# Nanobody substitutions at a helix-and-loop site on an antirestriction protein

The target is an antirestriction protein from an unclassified Paraburkholderia, possibly a single domain of it: MARKKPAGIVAKLVPESRRLRFLPKMLGKFLWPVAENLVYSCAAKLSPEYAHGAWNFYELSNGSFYLAPRAPERMTLRIEGNQFDSTMSADAAGITISLFVLNRLIWTIHEQGGNYDPQVEQYYALREYAKQHAEGGLILRAID

The starting binder is a 112-residue nanobody: EVQLVESGGGLVQAGGSLRLSCVASGIDLSKHLVAWYRQPPGNERDWVATIMGDLTAYADSVKGRFTVSRDNAKNTLYLQMNSLEPEDTATYYCWDANSEIWGQGTLVTVSS

Co-folded model of the target and the binder:
């Protein structure tokens, strides 16, 4: 009897009308501003093509999320700690940056003695989405 | 017992500067998510700035003018406010997310 595969994880673009409430929903009332700022600073640090423009927010059907730049369409990420220097779509770069940010938040909350379990769940749920992504190999190598 | 005590408010001319302090007892501020909020007269509390570890964030209305920092030896959080405008007039509160405790507030009045 053939086993039916589970449905894939779906990413939905968060519409402009819901953006102000989205990150507070995903990260809580107080954590979201540091998380968002960290996304932008991480992008600037890791990518020479980062243009400081608008970002899309994506909600995942498995409860996680990510942010991705609207432009440029392709970005080079340079991550010396992992000896990674490759070009990928802005969507894949956004997922990669979002994974780095969630990991940084986990470590920072851990140092505070706080409850980082929600962010660990978000990290691994986003990582599951990355596995099915067309550029999943690049994303997973970048965060290795 | 957790306690947060703000100080440093006062009357200042537009364009001037003030530094607010938030002294904590019963917690180690250096490892907490701590935020500054402000409540303009007759309005709700608005978020101003957050610090968690070495991570910071600012409301758009204060970016480039306000800086949040801390002194670990004194268990004190600071808000350096430069280029003050009359719209910055408010009672400023320190808030600790872990304990959900507010300070009593310190009043800042910016005159034109």
């Amino acid at each position: 009897m053939a086993r039916k595969k589970p449905a894939g994880i779906v990413a939905k673009l968060v519409p402009e009308s819901r953006r102000l409430r989205f990150l507070p929903k995903m990260l809580g009332k107080f954590l979201w501003p540091v998380a968002e700022n960290l996304v932008y600073s991480c992008a600037a640090k890791l990518s020479p093509e980062y243009a400081h423009g608008a970002w899309n927010f994506y909600e995942l059907s498995n409860g996680s999320f990510y942010l991705a730049p609207r432009a440029p369409e392709r970005m080079t990420l340079r991550i010396e700690g992992n000896q990674f220097d490759s070009t990928m779509s802005a969507d894949a770069a956004g997922i990669t940056i979002s994974l780095f940010v969630l990991n940084r938040l986990i470590w920072t909350i851990h140092e505070q003695g706080g409850n980082y379990d929600p962010q660990v769940e978000q990290y691994y749920a986003l990582r599951e989405y990355a596995k099915q992504h067309a550029e999943g190999g690049l994303i997973l190598r970048a965060i290795d | 017992e957790v306690q947060l005590v703000e100080s440093g408010g006062g009357l200042v001319q537009a364009g001037g500067s003030l530094r607010l302090s938030c002294v904590a007892s019963g917690i180690d501020l250096s490892k907490h998510l701590v935020a500054w909020y402000r409540q303009p007269p007759g309005n709700e509390r608005d978020w101003v700035a957050t610090i968690m570890g070495d991570l910071t964030a600012y409301a758009d209305s204060v970016k480039g003018r306000f800086t949040v920092s801390r002194d670990n030896a004194k268990n004190t959080l600071y808000l350096q406010m430069n280029s003050l405008e009359p719209e910055d007039t408010a009672t400023y509160y320190c808030w600790d997310a872990n304990s959900e405790i507010w300070g009593q507030g310190t009043l800042v009045t910016v005159s034109s």

Residues are numbered sequentially along each chain, not by an antibody scheme. All structures are computed, and every statement about binding rests on a prediction, not a measurement.

The site combines a target loop bearing F30 with helical surface at L31–L38 and R104–I109. Initially, binder L33 (CDR1) and W95 (CDR3) pack against target F30, and framework W47 meets target P33. CDR2 supplies the rest: T50, M52, L55 and A57 lie against the helices, D54 forms a salt bridge with target R104, and the T56 backbone hydrogen-bonds to target N37. Each design modifies the template, meaning the best design so far, and is compared with it.

## CDR2 against the target helices

L55V comes out behind in the prediction. Binder L55 packs against target V34 and L38, whereas the valine design yields no reliable pose. Valine is shorter and branches next to the backbone, so it may not reach this hydrophobic patch.

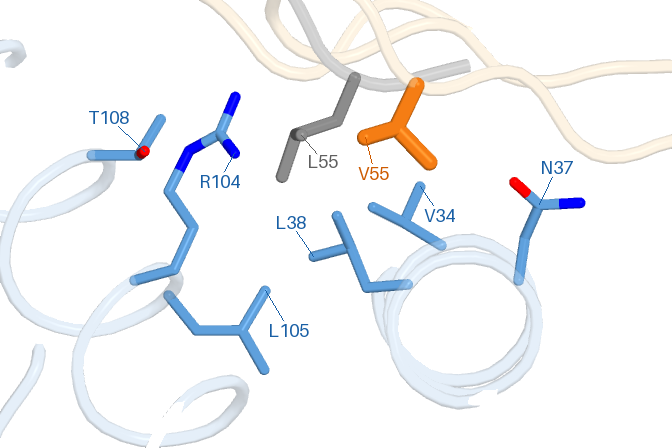
L55V near target V34, L38 and R104, with the old side chain in gray, the new one in orange and target residues in blue. Each close-up shows one of several predicted models, with close polar atoms joined by dashes; the text follows the consensus of the predictions, so the two can differ.

D54E is predicted to be neutral and is not kept. The aspartate's salt bridge with target R104 gives way to a marginal contact, although glutamate has the same charge. This suggests that the ion pair contributes little.

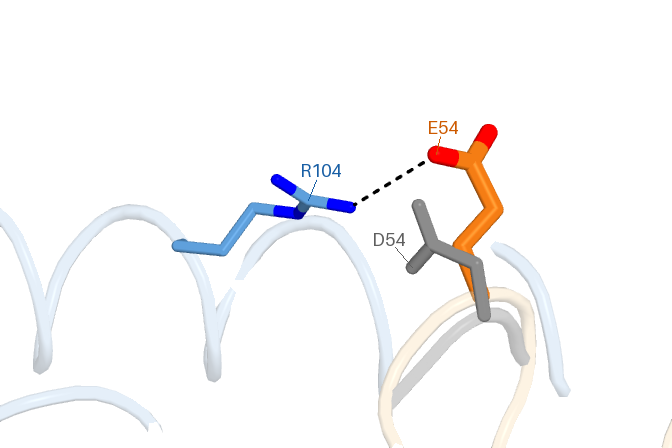
D54E beside target R104.

The pair T56F and A57W is strongly disfavored by the calculation. In the template, the binder's T56 backbone bonds to target N37, and A57 sits against target P33 and V34. With both aromatics present, the binder cannot be placed with confidence. Crowding is plausible, but neither substitution can be blamed individually.

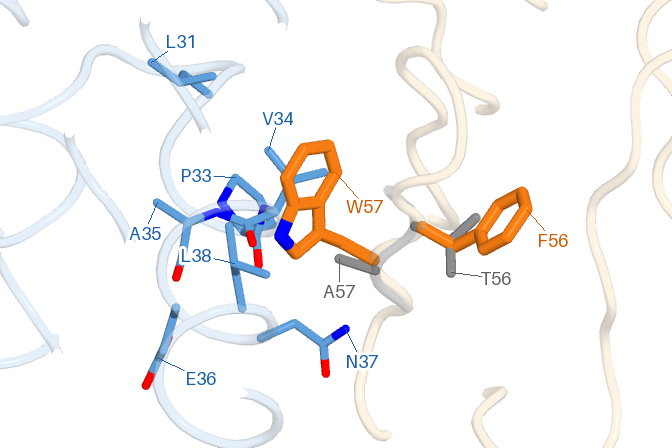
T56F and A57W laid onto the template's pose, near target P33, V34 and N37.

L55R is expected to reduce affinity sharply. No dependable pose remains to replace the leucine's packing on target V34 and L38. Arginine has ample length, but would bring a positive charge to a nonpolar patch near target R104.

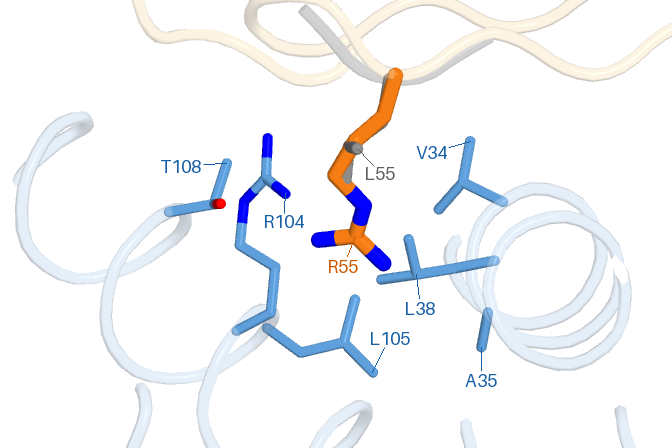
L55R laid onto the template's pose, near target V34, L38 and R104.

L55D also falls far behind in the prediction, again with no trustworthy pose. A negative charge could in principle pair with target R104, but aspartate is short and costly to strip of water against target V34 and L38. Together, the three substitutions suggest that position 55 needs both reach and nonpolar character. The starting binder remains the template.

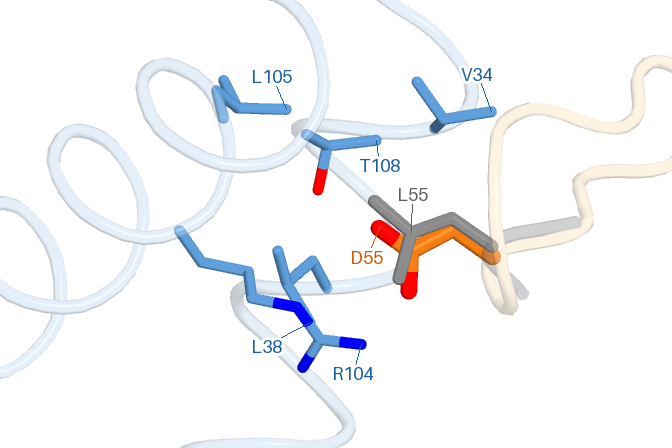
L55D laid onto the template's pose, near target V34, L38 and R104.

## CDR1 and CDR3 around target F30

L33I makes no appreciable difference to the prediction. Binder L33 packs on target F30, while the isoleucine only grazes target Q112. That particular contact with F30 appears dispensable in this template, which keeps its leucine.

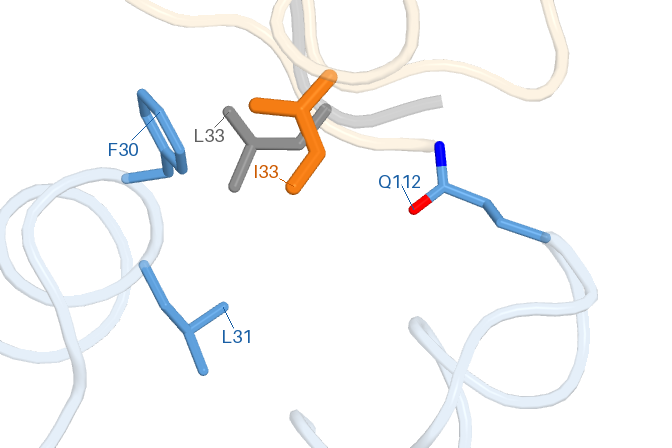
L33I near target F30, L31 and Q112.

H32S with V34L, both in the binder's CDR1, is likewise computed to be neutral and is set aside. H32 only brushes target Q112, whereas S32 bonds to it through a backbone hydrogen bond. Binder V34 has no stable target contact, and L34 just reaches target F30.

Elsewhere, binder L33 gains packing on target Q112, and T50 and M52 on target F30, while A57 loses target P33. The added contacts bring no net predicted benefit.

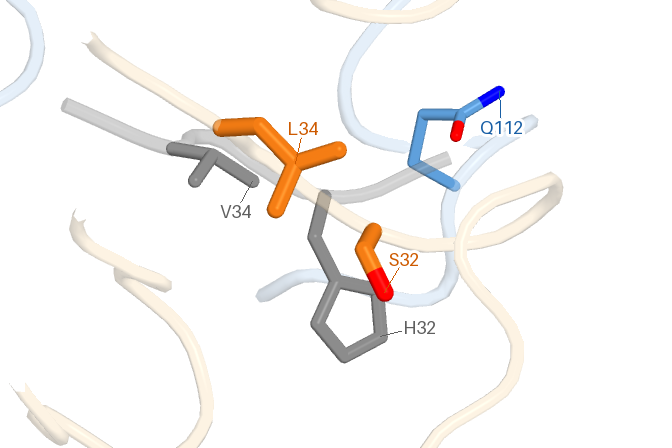
H32S and V34L, shown with target Q112.

W95Y in CDR3 comes out ahead in the prediction and becomes the template. Both tryptophan and tyrosine pack against target F30, so the contacts do not explain the gain. The smaller side chain may simply fit more easily beside the target loop.

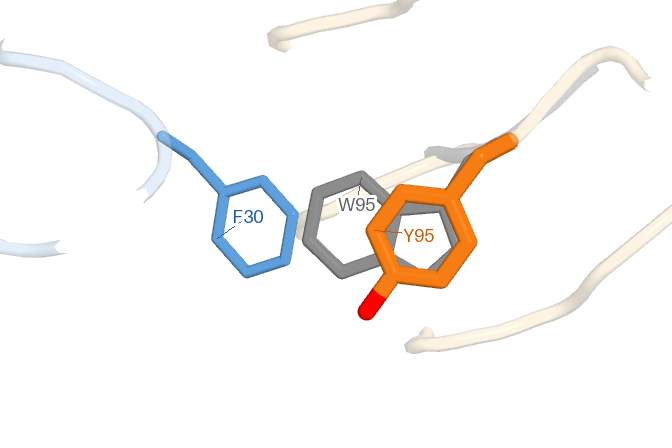
W95Y beside target F30.

## The CDR2 strands over target V34

A57L is expected to enhance affinity greatly and is carried forward. The alanine contacts target P33 and V34, while the leucine packs on target V34 and N37. It probably covers more of the helix than a methyl group can, without the rigid bulk of an aromatic ring.

The wider interface also shifts. Binder L33 gains target I109 and Q112, and binder A35 gains target F30. Binder T50 and L55 lose target V34, and the D54 salt bridge with target R104 disappears. Some of the benefit may therefore come from reseating the nanobody.

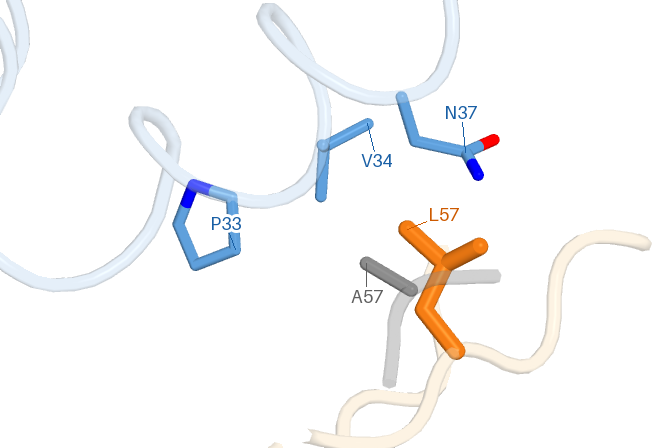
A57L near target P33, V34 and N37.

T50I combined with L55M is predicted to be beneficial, and both enter the template. At this stage, binder T50 packs only on target F30, and L55 only on target L38. I50 spans target F30, P33 and V34, while M55 reaches target V34, L38 and R104. Framework Y37 also gains a hydrogen bond to the backbone of target F30.

Isoleucine replaces a hydroxyl with hydrocarbon on a nonpolar surface, and methionine offers the uncharged reach that position 55 seems to need. Their separate contributions are unresolved.

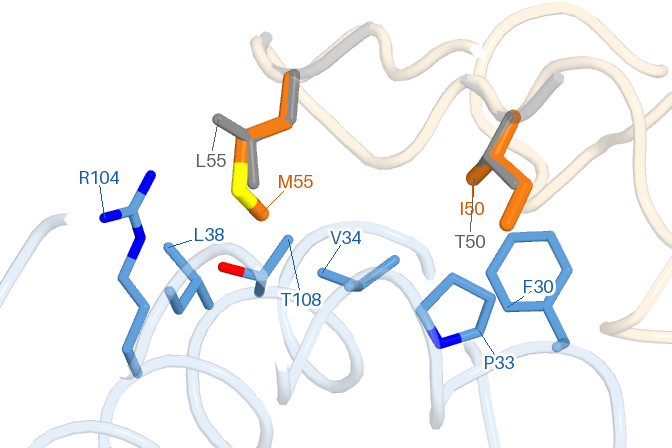
T50I and L55M near target F30, P33, V34, L38 and R104.

## The rim and the surroundings of target F30

A97M in CDR3 leaves predicted binding essentially unchanged and is not adopted. Alanine already packs on target F30, and methionine extends the contact to target L31. The extra burial may be offset by the cost of ordering a flexible side chain.

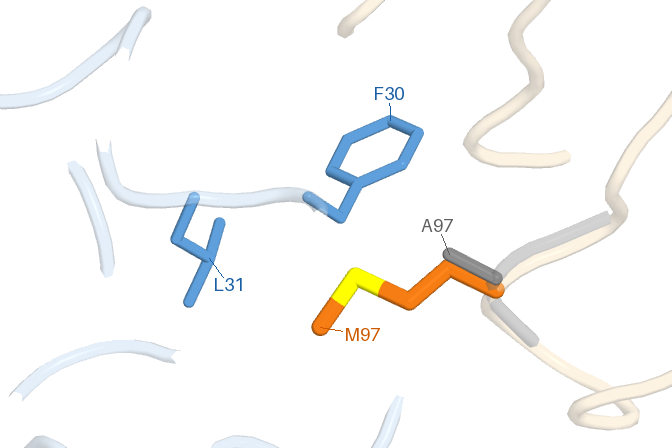
A97M beside target F30 and L31.

The calculation disfavors K31I with V34G in the binder's CDR1, so the template stands. The lysine's slight contact with target Q112 is lost, while binder position 34 skims target F30 before and after. Binder L57 gains target P33, but M52 loses target L105, and Y37 loses its hydrogen bond to the target F30 backbone. Glycine may loosen the nanobody's support for the interface, although the pair does not isolate that effect.

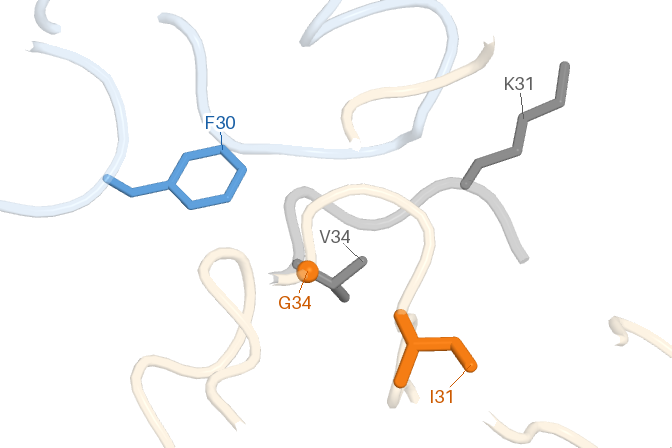
K31I and V34G near target F30, with the old binder laid onto the new pose.

K31D is neutral in the calculation and is not retained. Lysine and aspartate both make only glancing contact with target Q112, consistent with an exposed rim position that tolerates either charge. The bond from binder Y37 to the target F30 backbone is lost here too, so its loss alone is unlikely to explain the preceding result.

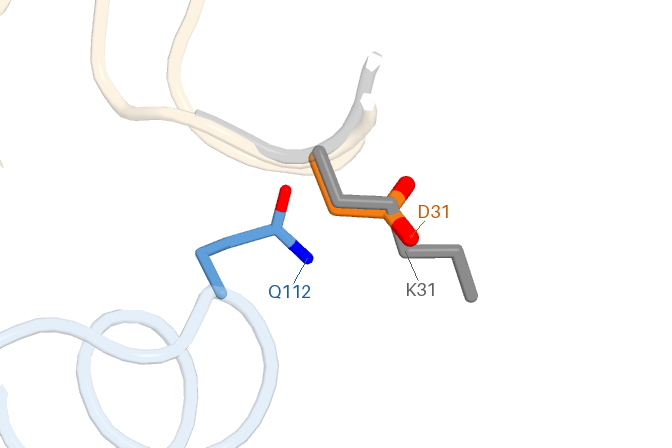
K31D beside target Q112.

Y95L comes out about level in the prediction, and tyrosine stays. Binder Y95 packs on target K29 and F30 in this template, whereas leucine scarcely reaches either. An aromatic ring is apparently not essential here, which fits the idea that the earlier gain came from removing tryptophan's bulk.

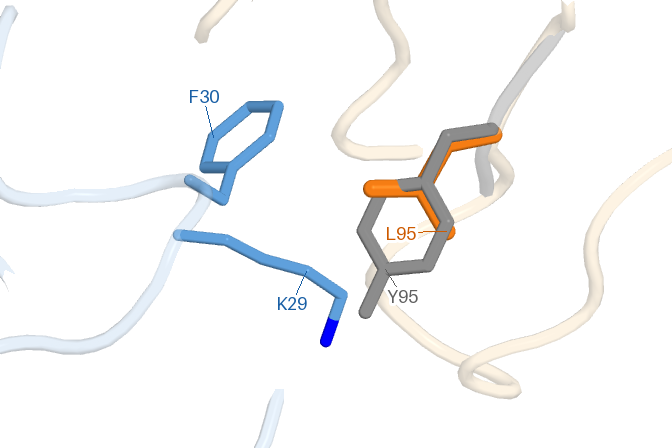
Y95L beside target K29 and F30.

K31R has no clear effect on predicted affinity and is not carried forward. Arginine trades the lysine's faint contact with target Q112 for a hydrogen bond to the backbone of target E111. At the rim, such a bond probably gains little over bonding to water.

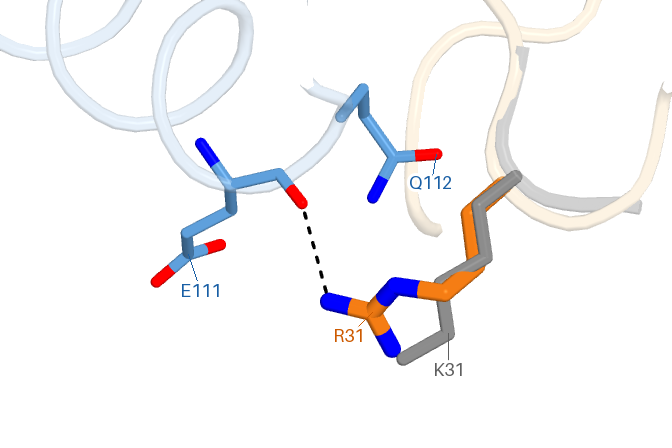
K31R near target E111 and Q112.

I51D together with Y95W is computed to be strongly unfavorable and is discarded. Binder position 51, in CDR2, has only marginal contact with target F30 as either residue, and W95 preserves the tyrosine's packing on target K29 and F30. Binder M52 loses target L105 and I109, while L57 gains target P33.

Position 51 usually points into a nanobody's core, where aspartate could disturb CDR2 and displace M52. However, tryptophan was already the less favored residue at 95, so the penalty cannot be assigned to either substitution alone.

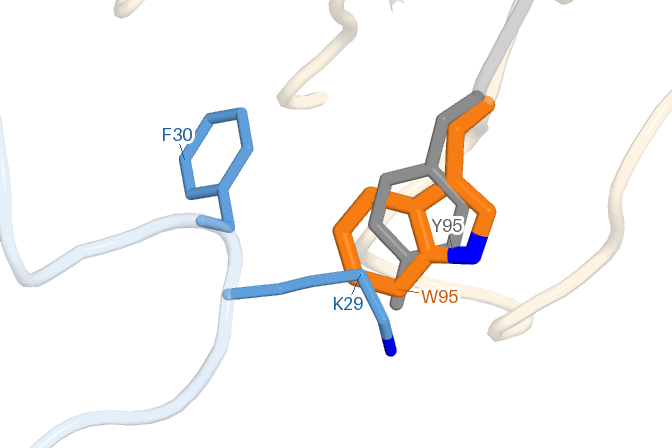
Y95W, from the design that also carries I51D, beside target K29 and F30.

## The resulting complex

The best design carries T50I, L55M, A57L and W95Y: EVQLVESGGGLVQAGGSLRLSCVASGIDLSKHLVAWYRQPPGNERDWVAIIMGDMTLYADSVKGRFTVSRDNAKNTLYLQMNSLEPEDTATYYCYDANSEIWGQGTLVTVSS

It comes out far ahead of the starting binder in the prediction, with a confidently modelled interface. The salt bridge from binder D54 to target R104 is present in this model, along with another from framework E44 to target R21.

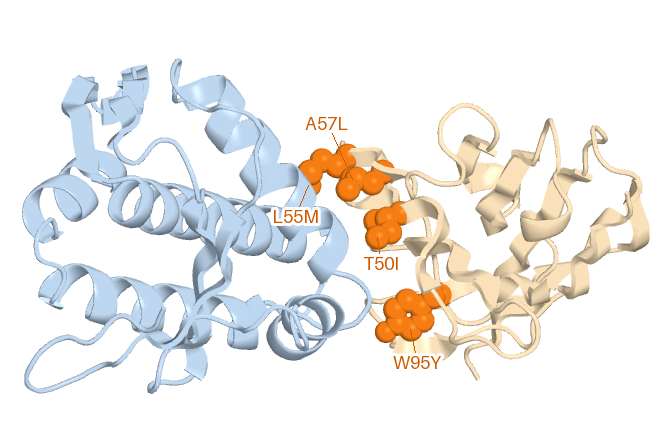
The whole final complex, with the target in pale blue, the binder in pale orange and side chains that differ from the start as orange spheres.

## What the target asks of a binder

The predictions favor a mainly hydrophobic interface built around target F30 and V34. Binder L33, A35, I50, M52, Y95 and A97 surround target F30, while I50, M52, M55 and L57 cover target V34. M52 also reaches target L105, T108 and I109, linking the two helical surfaces.

Leucine at binder position 57 gives the largest predicted gain from a single substitution. Position 55 favors a long nonpolar side chain, with methionine preferred when accompanied by isoleucine at 50. At 95, tyrosine is favored over tryptophan, and leucine does about as well as tyrosine. Position 54 accepts either acidic residue and position 31 either charge, and added hydrogen bonds at the rim bring no evident predicted gain.

The calculations argue against valine and especially arginine or aspartate at 55. They also disfavor three combinations whose members were not all tested separately: T56F with A57W, K31I with V34G, and I51D with Y95W.